# Nanobody replacements against phosphoheptose isomerase

Target, phosphoheptose isomerase: MKYVVDIDGTICFPGEGDAVYTHARPREDRIRRINQLYIEGNEVIYLTSRGMGRYNNDRQKAHDEFYEFTKKQLCEWGCMFDALYLGKPSGDIYIDDKGVSDHEFFN

Starting nanobody (VHH): QLQLVESGGGLVQAGGSMRLSCAASGSTFGDLMGWHRQAPGKQRELVAMIIARIAAYDDSVKGRFTISRDNTKNTVYLQMNSLKVEDTAVYYCARIDPFRREDIYWGQGTQVTVSS

Folding the sequences together gives this model.
């Protein structure tokens, strides 16, 4: 099965102010749950809106600014994944027939 | 050419414990490291993986096996407790490419034999 997983607020607690990404703290219990999906043979993809609000949804600028940093951070946190994509549109609410809230999935 | 070297295998009675070590060097020690095993007549299976300090396990070994790593020594460990006869296999350490799900480097293996 293929799982597309958000980052900030989902598998980490965001940092404060200007350090929202650099001082994000991993939620190790949730990372272990997603890693279990990975070792069971499911495809794990992280998709994030990092940089999209800052650059008015310019995907290329968000990618150029944050992709390598985010990839390194996920590895340092111990995330096991098949792919990382930036460029998720920044929004307040996501409506999707396949969507599951983090609260429902992890609790 | 750099290689992974497993050690610590041998004969142990069921219910016993054993610790495997995997010595790596520079390019053979990576972010995602793991242990596979292959019993006679069976396919090679992934047993445990570790990246940073976070481990994941196959269901058959959860609660009995613990994978760990020492980044200062480029070494990966597999602590095996409550061993069963069905754990008998050759155990292989590997550096794994998470995106291709393929072993990049692996060792020659170490035999673990669990007697009843």
């Amino acid at each position: 099965m293929k799982y597309v997983v958000d980052i900030d607020g989902t598998i980490c607690f965001p940092g404060e102010g200007d350090a929202v990404y650099t001082h994000a703290r991993p939620r190790e219990d949730r990372i272990r749950r997603i890693n279990q999906l990975y070792i069971e043979g499911n495809e794990v993809i992280y998709l994030t809106s990092r940089g999209m609000g800052r650059y008015n949804n310019d995907r290329q600028k968000a990618h150029d600014e944050f992709y390598e940093f985010t990839k390194k951070q996920l590895c340092e946190w111990g995330c096991m994944f098949d792919a990382l994509y930036l460029g998720k549109p920044s929004g307040d609410i996501y409506i999707d027939d396949k969507g599951v809230s983090d609260h429902e999935f992890f609790n | 050419q750099l290689q992974l070297v497993e050690s610590g295998g041998g004969l142990v009675q069921a219910g016993g414990s054993m610790r495997l070590s995997c010595a790596a060097s520079g390019s053979t020690f990576g972010d995602l490291m793991g242990w596979h095993r292959q019993a006679p007549g069976k396919q090679r299976e992934l047993v445990a993986m570790i990246i940073a300090r976070i481990a994941a396990y196959d269901d058959s070994v959860k609660g009995r096996f613990t994978i760990s790593r020492d980044n200062t020594k480029n070494t990966v460990y597999l602590q095996m407790n409550s061993l069963k006869v069905e754990d008998t296999a050759v155990y292989y350490c590997a550096r794994i490419d998470p995106f291709r799900r393929e072993d990049i480097y692996w060792g020659q293996g170490t035999q673990v034999t669990v007697s009843s």

The site on the target comprised a helical face from Glu28 to Glu40, a second helical stretch carrying Lys71 and Cys75, and the loop from Gly78 to Asp82. In the starting design, binder residues Leu32, Met49, Ile51 and Ala56 gathered around target Met80. CDR2 also lay against the first helix, while CDR3 reached target Tyr38, Phe81 and Asp82.

All structures and outcomes were computed, and none was measured by experiment. Numbering runs sequentially along each chain and follows no antibody scheme. Each mutant was made from, and compared with, the best design so far, called the incumbent.

## R53G

In the R53G mutant, the binder's predicted hold on the target was weaker. Arg53, in CDR2, had formed a salt bridge with target Glu28, and with glycine there the binder could not be placed reliably. Loss of the charge pair was a likely cause, although glycine may also have loosened the loop. The starting design remained the incumbent.

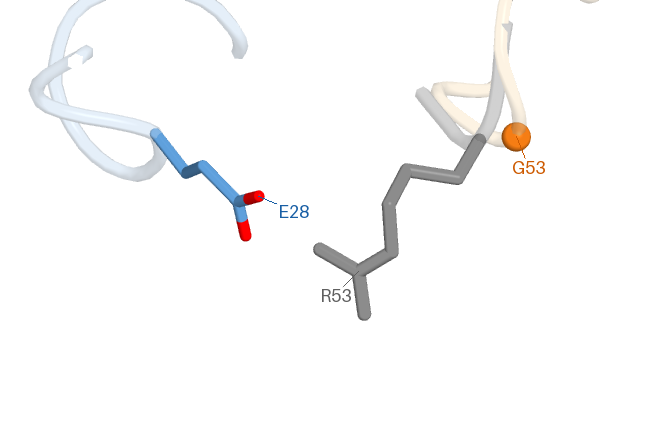
R53G beside target Glu28, with the old side chain in gray, the new residue in orange and the target's residues in blue. Throughout, dashed lines are the polar contacts of just the one model drawn; the text follows the consensus of the predictions, so the two can differ.

## R53K

Relative to the incumbent, R53K gave a roughly equivalent binder in the predictions. Lysine kept the salt bridge with target Glu28 and no longer showed arginine's close approach to the like charge of target Arg32. Either positive side chain apparently served, and easing that possible repulsion brought no clear gain. The replacement was not carried forward.

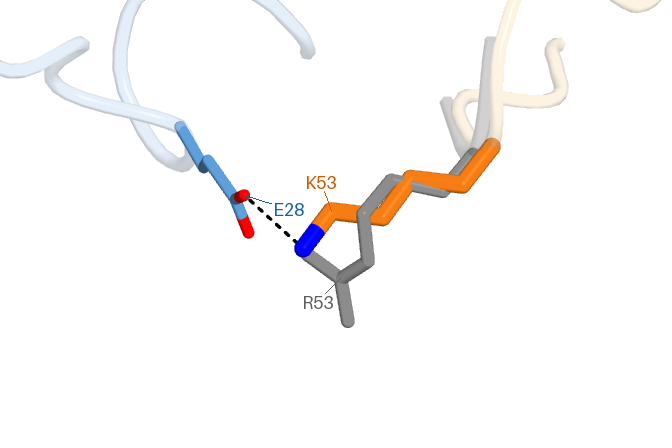
R53K shown with target Glu28.

## L32V

The L32V mutant was predicted to bind the target far worse. Leu32, in CDR1, had rested against target Met80, whereas the valine mutant yielded no dependable model of the complex. Valine is shorter and branches next to the backbone, so it may have been unable to reach the methionine as leucine did. Leu32 was retained.

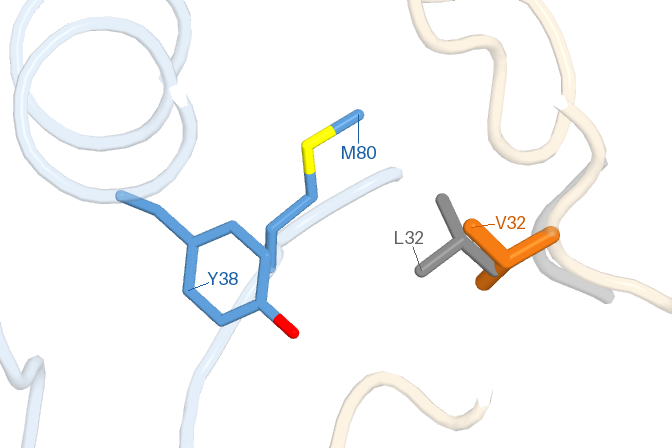
L32V with target Tyr38 and Met80.

## I51L

Computed binding strength for I51L was higher than for the incumbent. Ile51, in CDR2, had lain against target Cys75, Gly78 and Met80, and leucine kept the Gly78 and Met80 contacts while giving up Cys75. The contacts alone did not explain the gain, though moving the branch away from the backbone may have let the same hydrophobic bulk sit more comfortably on the target loop. I51L became the incumbent.

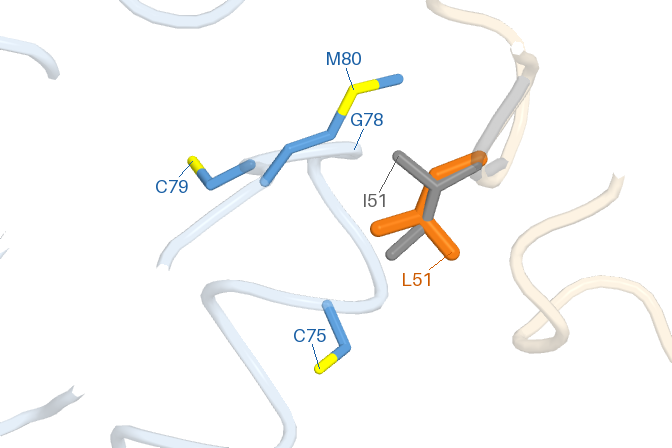
I51L alongside target Cys75, Gly78, Cys79 and Met80.

## F29K

When F29K was put into the binder, predicted affinity for the target fell. Neither phenylalanine nor lysine at this CDR1 position made a consistent contact with the target, yet the mutant docked differently. The effect was presumably indirect: an aromatic side chain here may support the shape of CDR1 in a way that a flexible, charged one cannot. Phe29 stayed.

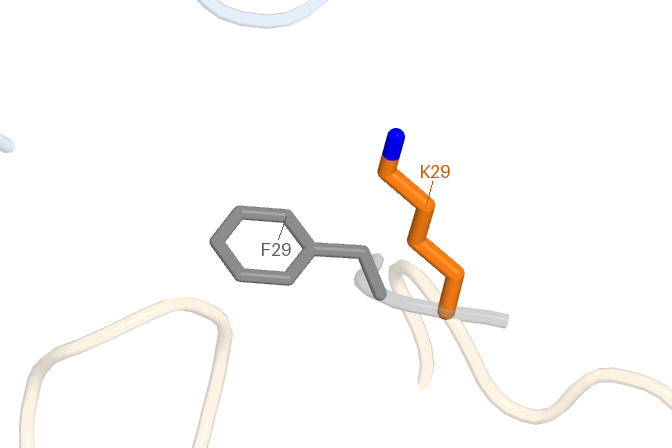
F29K, with the old binder laid onto the new pose and no target residue near enough to draw.

## R101Y

Our calculations indicated that R101Y strongly disfavored complex formation. Arg101, in CDR3, had hydrogen-bonded to the backbone of target Tyr38 and Asn42, leaned on Tyr38 and formed a salt bridge with target Asp82. With tyrosine, no bound arrangement emerged with confidence. A rigid, neutral ring probably could not replace the charge and multiple hydrogen-bond donors of arginine, and the incumbent was kept.

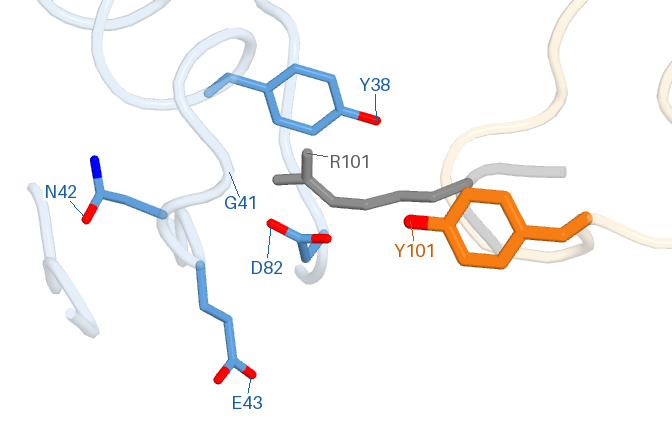
R101Y laid onto the earlier design's pose, with target Tyr38, Asn42 and Asp82 among the residues drawn.

## I54F

In the I54F mutant, the binder's modelled hold on the target was much weaker. Ile54, in CDR2, had fitted between Glu28 and Arg32 of the target helix and Gly78 of the target loop. Phenylalanine left the binder's position uncertain, perhaps because its ring was too large for that space. Ile54 was retained.

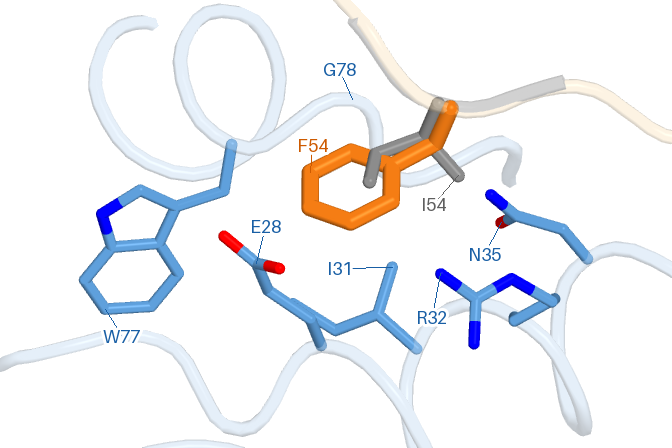
I54F among target Glu28, Ile31, Arg32, Asn35, Trp77 and Gly78.

## L32F

Relative to the incumbent, L32F was predicted to make the nanobody a far poorer binder. In place of leucine's contact with target Met80, there was no trustworthy complex to inspect. Since both the smaller valine and the larger phenylalanine had fared badly, this position seemed to depend on size and shape as well as hydrophobicity. Leu32 stayed.

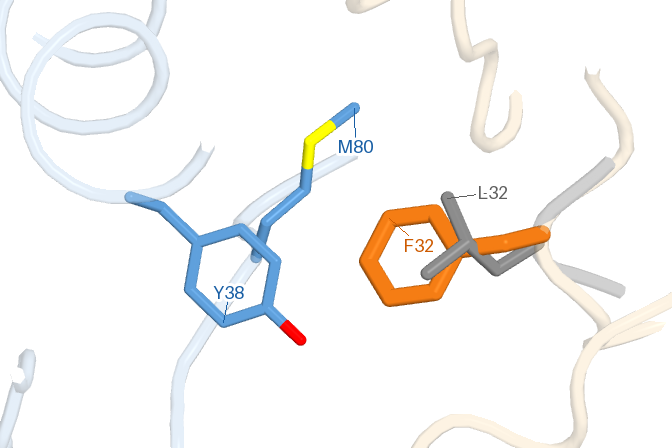
L32F laid onto the earlier design's pose, next to target Tyr38 and Met80.

## M49F

The M49F mutant bound the target far worse in the calculations. Met49, in CDR2, had touched target Tyr38, Ile39 and Met80, spanning the hydrophobic patch between helix and loop. The mutant settled into no convincing placement. Methionine can bend to follow such a surface, and a broad, stiff ring plausibly could not. The replacement was dropped.

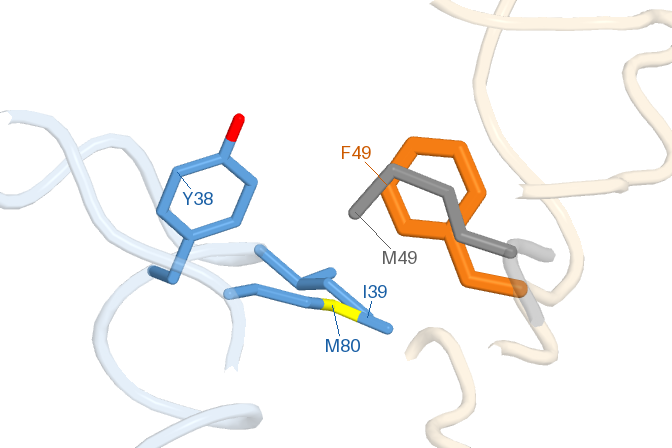
M49F with target Tyr38, Ile39 and Met80.

## A52N

Predicted binding strength for A52N was far lower than for the incumbent. Ala52, in CDR2, had only grazed target Cys75, Glu76, Trp77 and Gly78, but with asparagine the complex could no longer be modelled reliably. Light contact need not mean spare room: a larger, polar side chain may have crowded the end of this target helix or disturbed the CDR2 turn. Ala52 was kept.

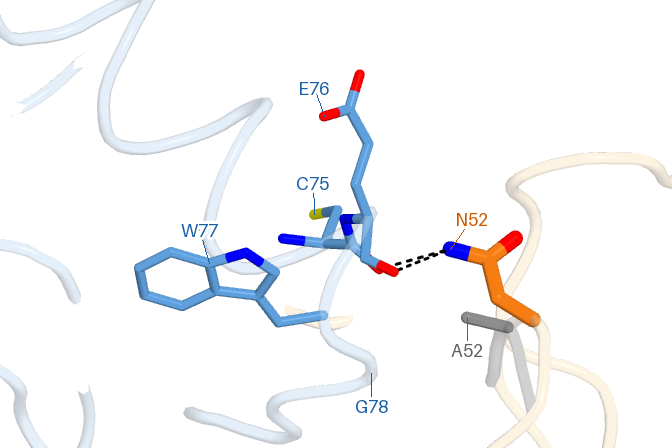
A52N beside target Cys75, Glu76, Trp77 and Gly78.

## F99M

With F99M in the binder, computed affinity for the target rose. In the incumbent, Phe99 of CDR3 had contacted target Lys71, Phe81 and Asp82. Methionine kept Phe81 and Asp82 and exchanged Lys71 for target Ala83. Its slender, flexible chain may have better followed the surface where the target loop runs into a strand. F99M joined I51L in the incumbent.

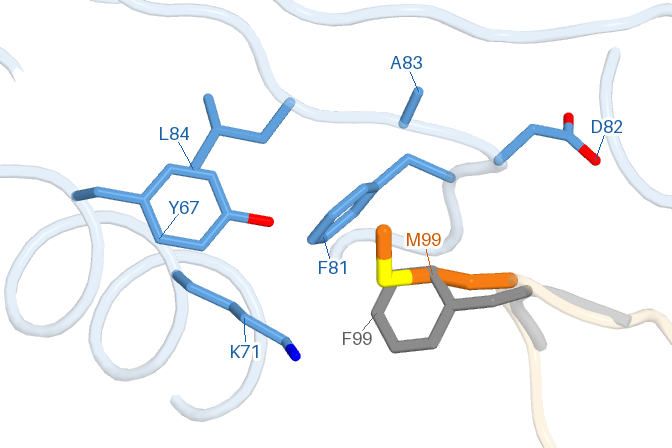
F99M with target Tyr67, Lys71 and the stretch from Phe81 to Leu84.

## D58W

Our calculations indicated that D58W was about neutral toward complex formation. Aspartate at this CDR2 position had just brushed target Ile39, and tryptophan did no more. The side chain probably lay at the rim of the interface, where extra hydrophobic area found little to cover. The incumbent kept Asp58.

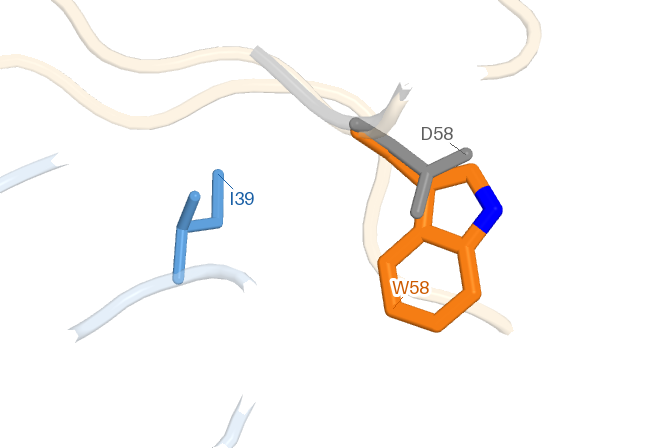
D58W near target Ile39.

## R101L

In the R101L mutant, the binder's expected hold on the target was far weaker. No reliable complex was obtained, and a leucine side chain could supply neither the salt bridge to target Asp82 nor the hydrogen bonds to the backbone of target Tyr38 and Asn42. Together with R101Y, this suggested that hydrophobic bulk was no substitute for those polar contacts. Arg101 stayed.

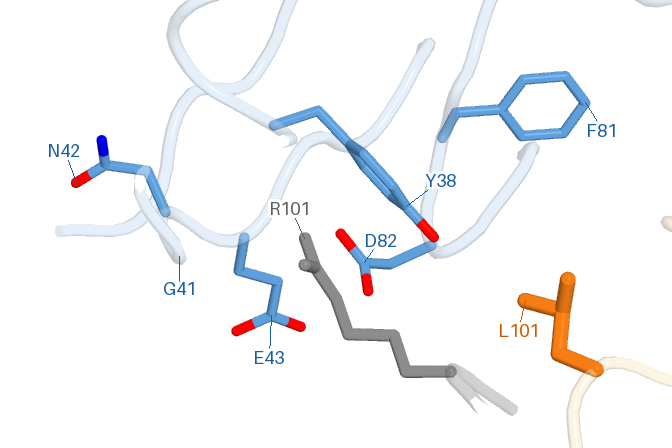
R101L laid onto the earlier design's pose, with target residues including Tyr38, Asn42, Phe81 and Asp82.

## M99L

Relative to the incumbent, M99L produced a much poorer binder in the model. Met99 had lain along target Phe81, Asp82 and Ala83, but leucine held on to Asp82 alone. Both methionine and phenylalanine had reached Phe81, so leucine's shorter, forked side chain probably lacked the reach this position needed. Met99 was retained.

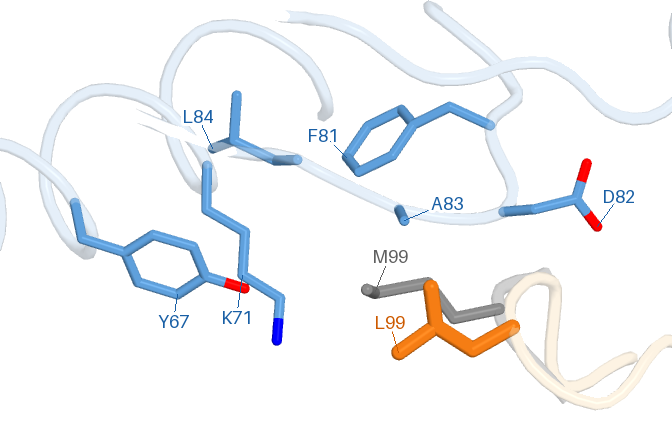
M99L with target Tyr67, Lys71 and the stretch from Phe81 to Leu84.

## P98M

The P98M mutant was predicted to bind the target better. Pro98, in CDR3, had contributed a backbone hydrogen bond to target Tyr38. Methionine preserved that bond and added packing against target Tyr38, Met80 and Phe81, while binder Leu32 also came into contact with Tyr38. Fuller coverage of the hydrophobic patch was the likely source of the gain. P98M was carried forward with I51L and F99M.

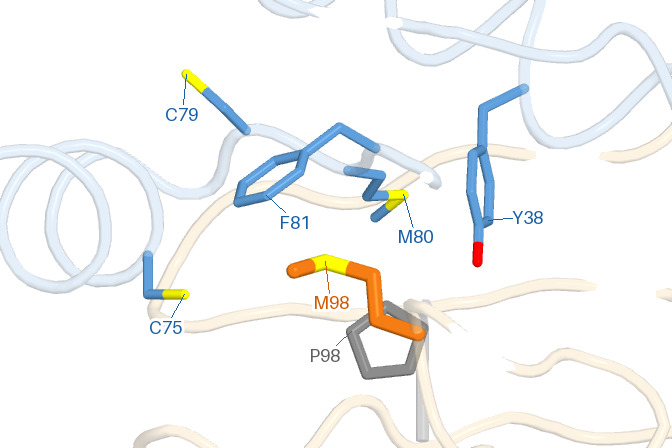
P98M among target Tyr38, Cys75, Cys79, Met80 and Phe81.

## R100S

Modelled binding strength for R100S seemed level with the incumbent. Neither arginine nor serine at this CDR3 position engaged the target persistently, although the binder residues on either side did. The side chain presumably faced away from the interface, so that its size and charge mattered little. The replacement was not adopted.

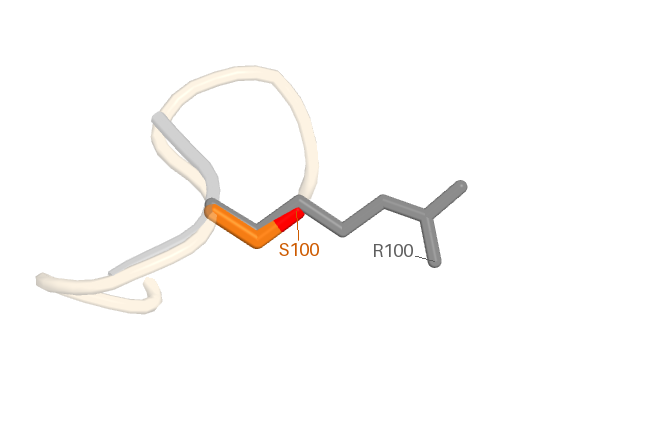
R100S, with no target residue close enough to be drawn.

## L51G

When L51G was introduced, predicted affinity for the target fell sharply. Leu51 had sat against target Gly78 and Met80, whereas glycine scarcely reached Met80. Elsewhere, binder Leu32 lost target Tyr38, and binder Ile54 lost target Gly78 while picking up Ile31. Removing the side chain seemed both to leave a gap and to unsettle the neighboring packing. Leu51 stayed.

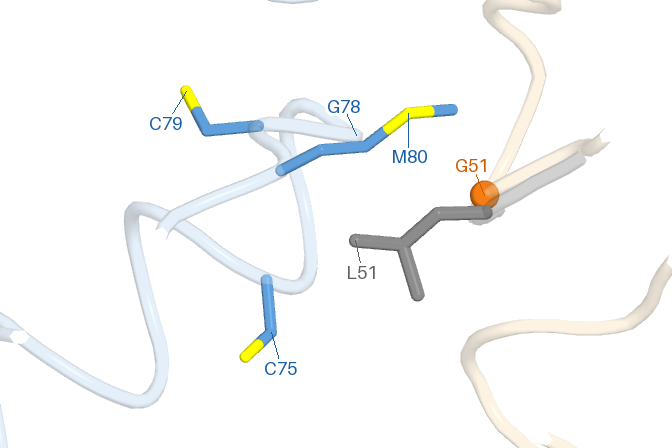
L51G alongside target Cys75, Gly78, Cys79 and Met80.

## R101K

Our calculations indicated that R101K disfavored complex formation. Lysine kept the salt bridge with target Asp82 and lay against that residue, but arginine's hydrogen bonds to the backbone of target Tyr38 and Asn42 gave way to bonds with Tyr38 and the backbone of target Phe81. Binder Met98 lost its hydrogen bond and packing with Tyr38, and binder Met99 traded Phe81 for packing and a backbone hydrogen bond with target Lys71.

Positive charge thus appeared to do part of the job, with arginine's flat guanidinium group also needed to position CDR3. The incumbent was unchanged.

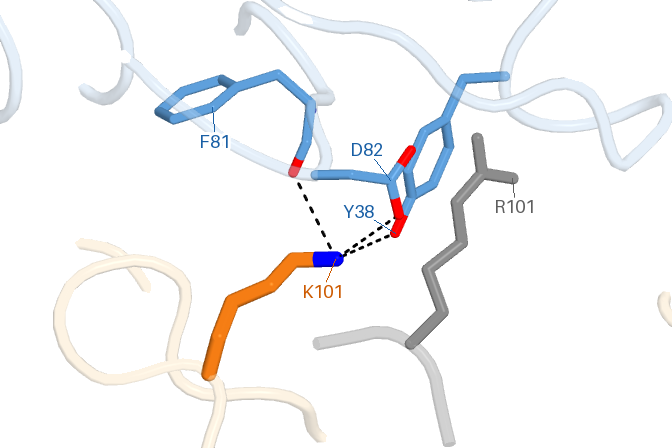
R101K with target Tyr38, Phe81 and Asp82, the old binder laid onto the new pose.

## R101N

In the R101N mutant, the binder's computed hold on the target was much weaker. Asparagine made only glancing contact with target Asp82 and reproduced neither arginine's salt bridge nor its hydrogen bonds. Binder Met98 also lost its backbone hydrogen bond to target Tyr38, and binder Met99 came away from Asp82. A short, neutral side chain, even a polar one, apparently could not anchor the loop. Arg101 was retained.

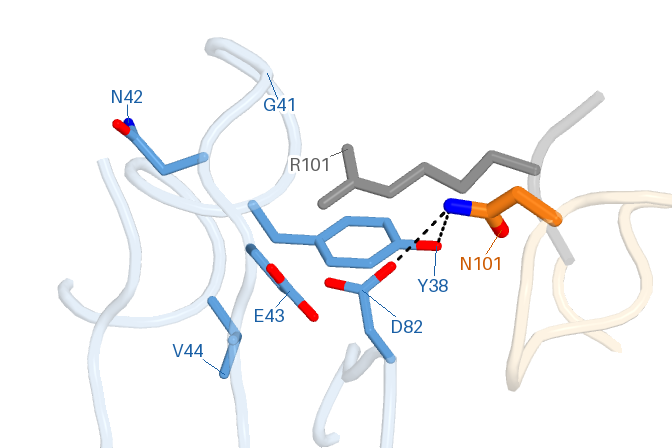
R101N with target Tyr38, Asp82 and the stretch from Gly41 to Val44.

## I51L+P98M+F99M

The best design of the series carried I51L+P98M+F99M. It was predicted to bind far better than the starting nanobody, and its interface was modelled with confidence.

Final sequence: QLQLVESGGGLVQAGGSMRLSCAASGSTFGDLMGWHRQAPGKQRELVAMILARIAAYDDSVKGRFTISRDNTKNTVYLQMNSLKVEDTAVYYCARIDMMRREDIYWGQGTQVTVSS

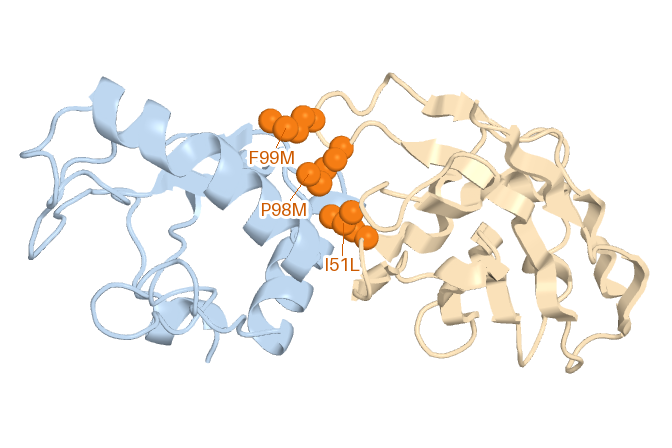
The whole final complex, with the target in pale blue, the binder in pale orange and the side chains changed by I51L+P98M+F99M as orange spheres.

## What the target wants from a binder

The predictions favored close-fitting, nonaromatic hydrophobic side chains over the patch formed by target Tyr38, Ile39, Met80 and Phe81. On the binder, that meant Leu32 and Leu51 against target Met80, with flexible Met49 and Met98 each bridging Met80 and Tyr38. Binder Met99 extended the cover along target Phe81 to Ala83. Binder Leu46, Ala56 and the backbone of Tyr57 also made contacts, but were not varied.

Around that patch, the predictions favored positive charges opposite target Asp82 and Glu28. At binder position 101, arginine outranked every alternative tried, probably because it combined the Asp82 salt bridge with hydrogen bonds to the backbone of target Tyr38 and Asn42. At binder position 53, facing Glu28, arginine and lysine served about equally. The replacements tried at binder positions 58 and 100 made little difference.

The binder changes to avoid, by these predictions, were phenylalanine at 32, 49 or 54, asparagine in place of the small Ala52, shorter side chains at 32 or 99, glycine at 51 or 53, and a neutral residue at 101. Lysine in place of binder Phe29 was also disfavored, even though that position made no steady contact with the target.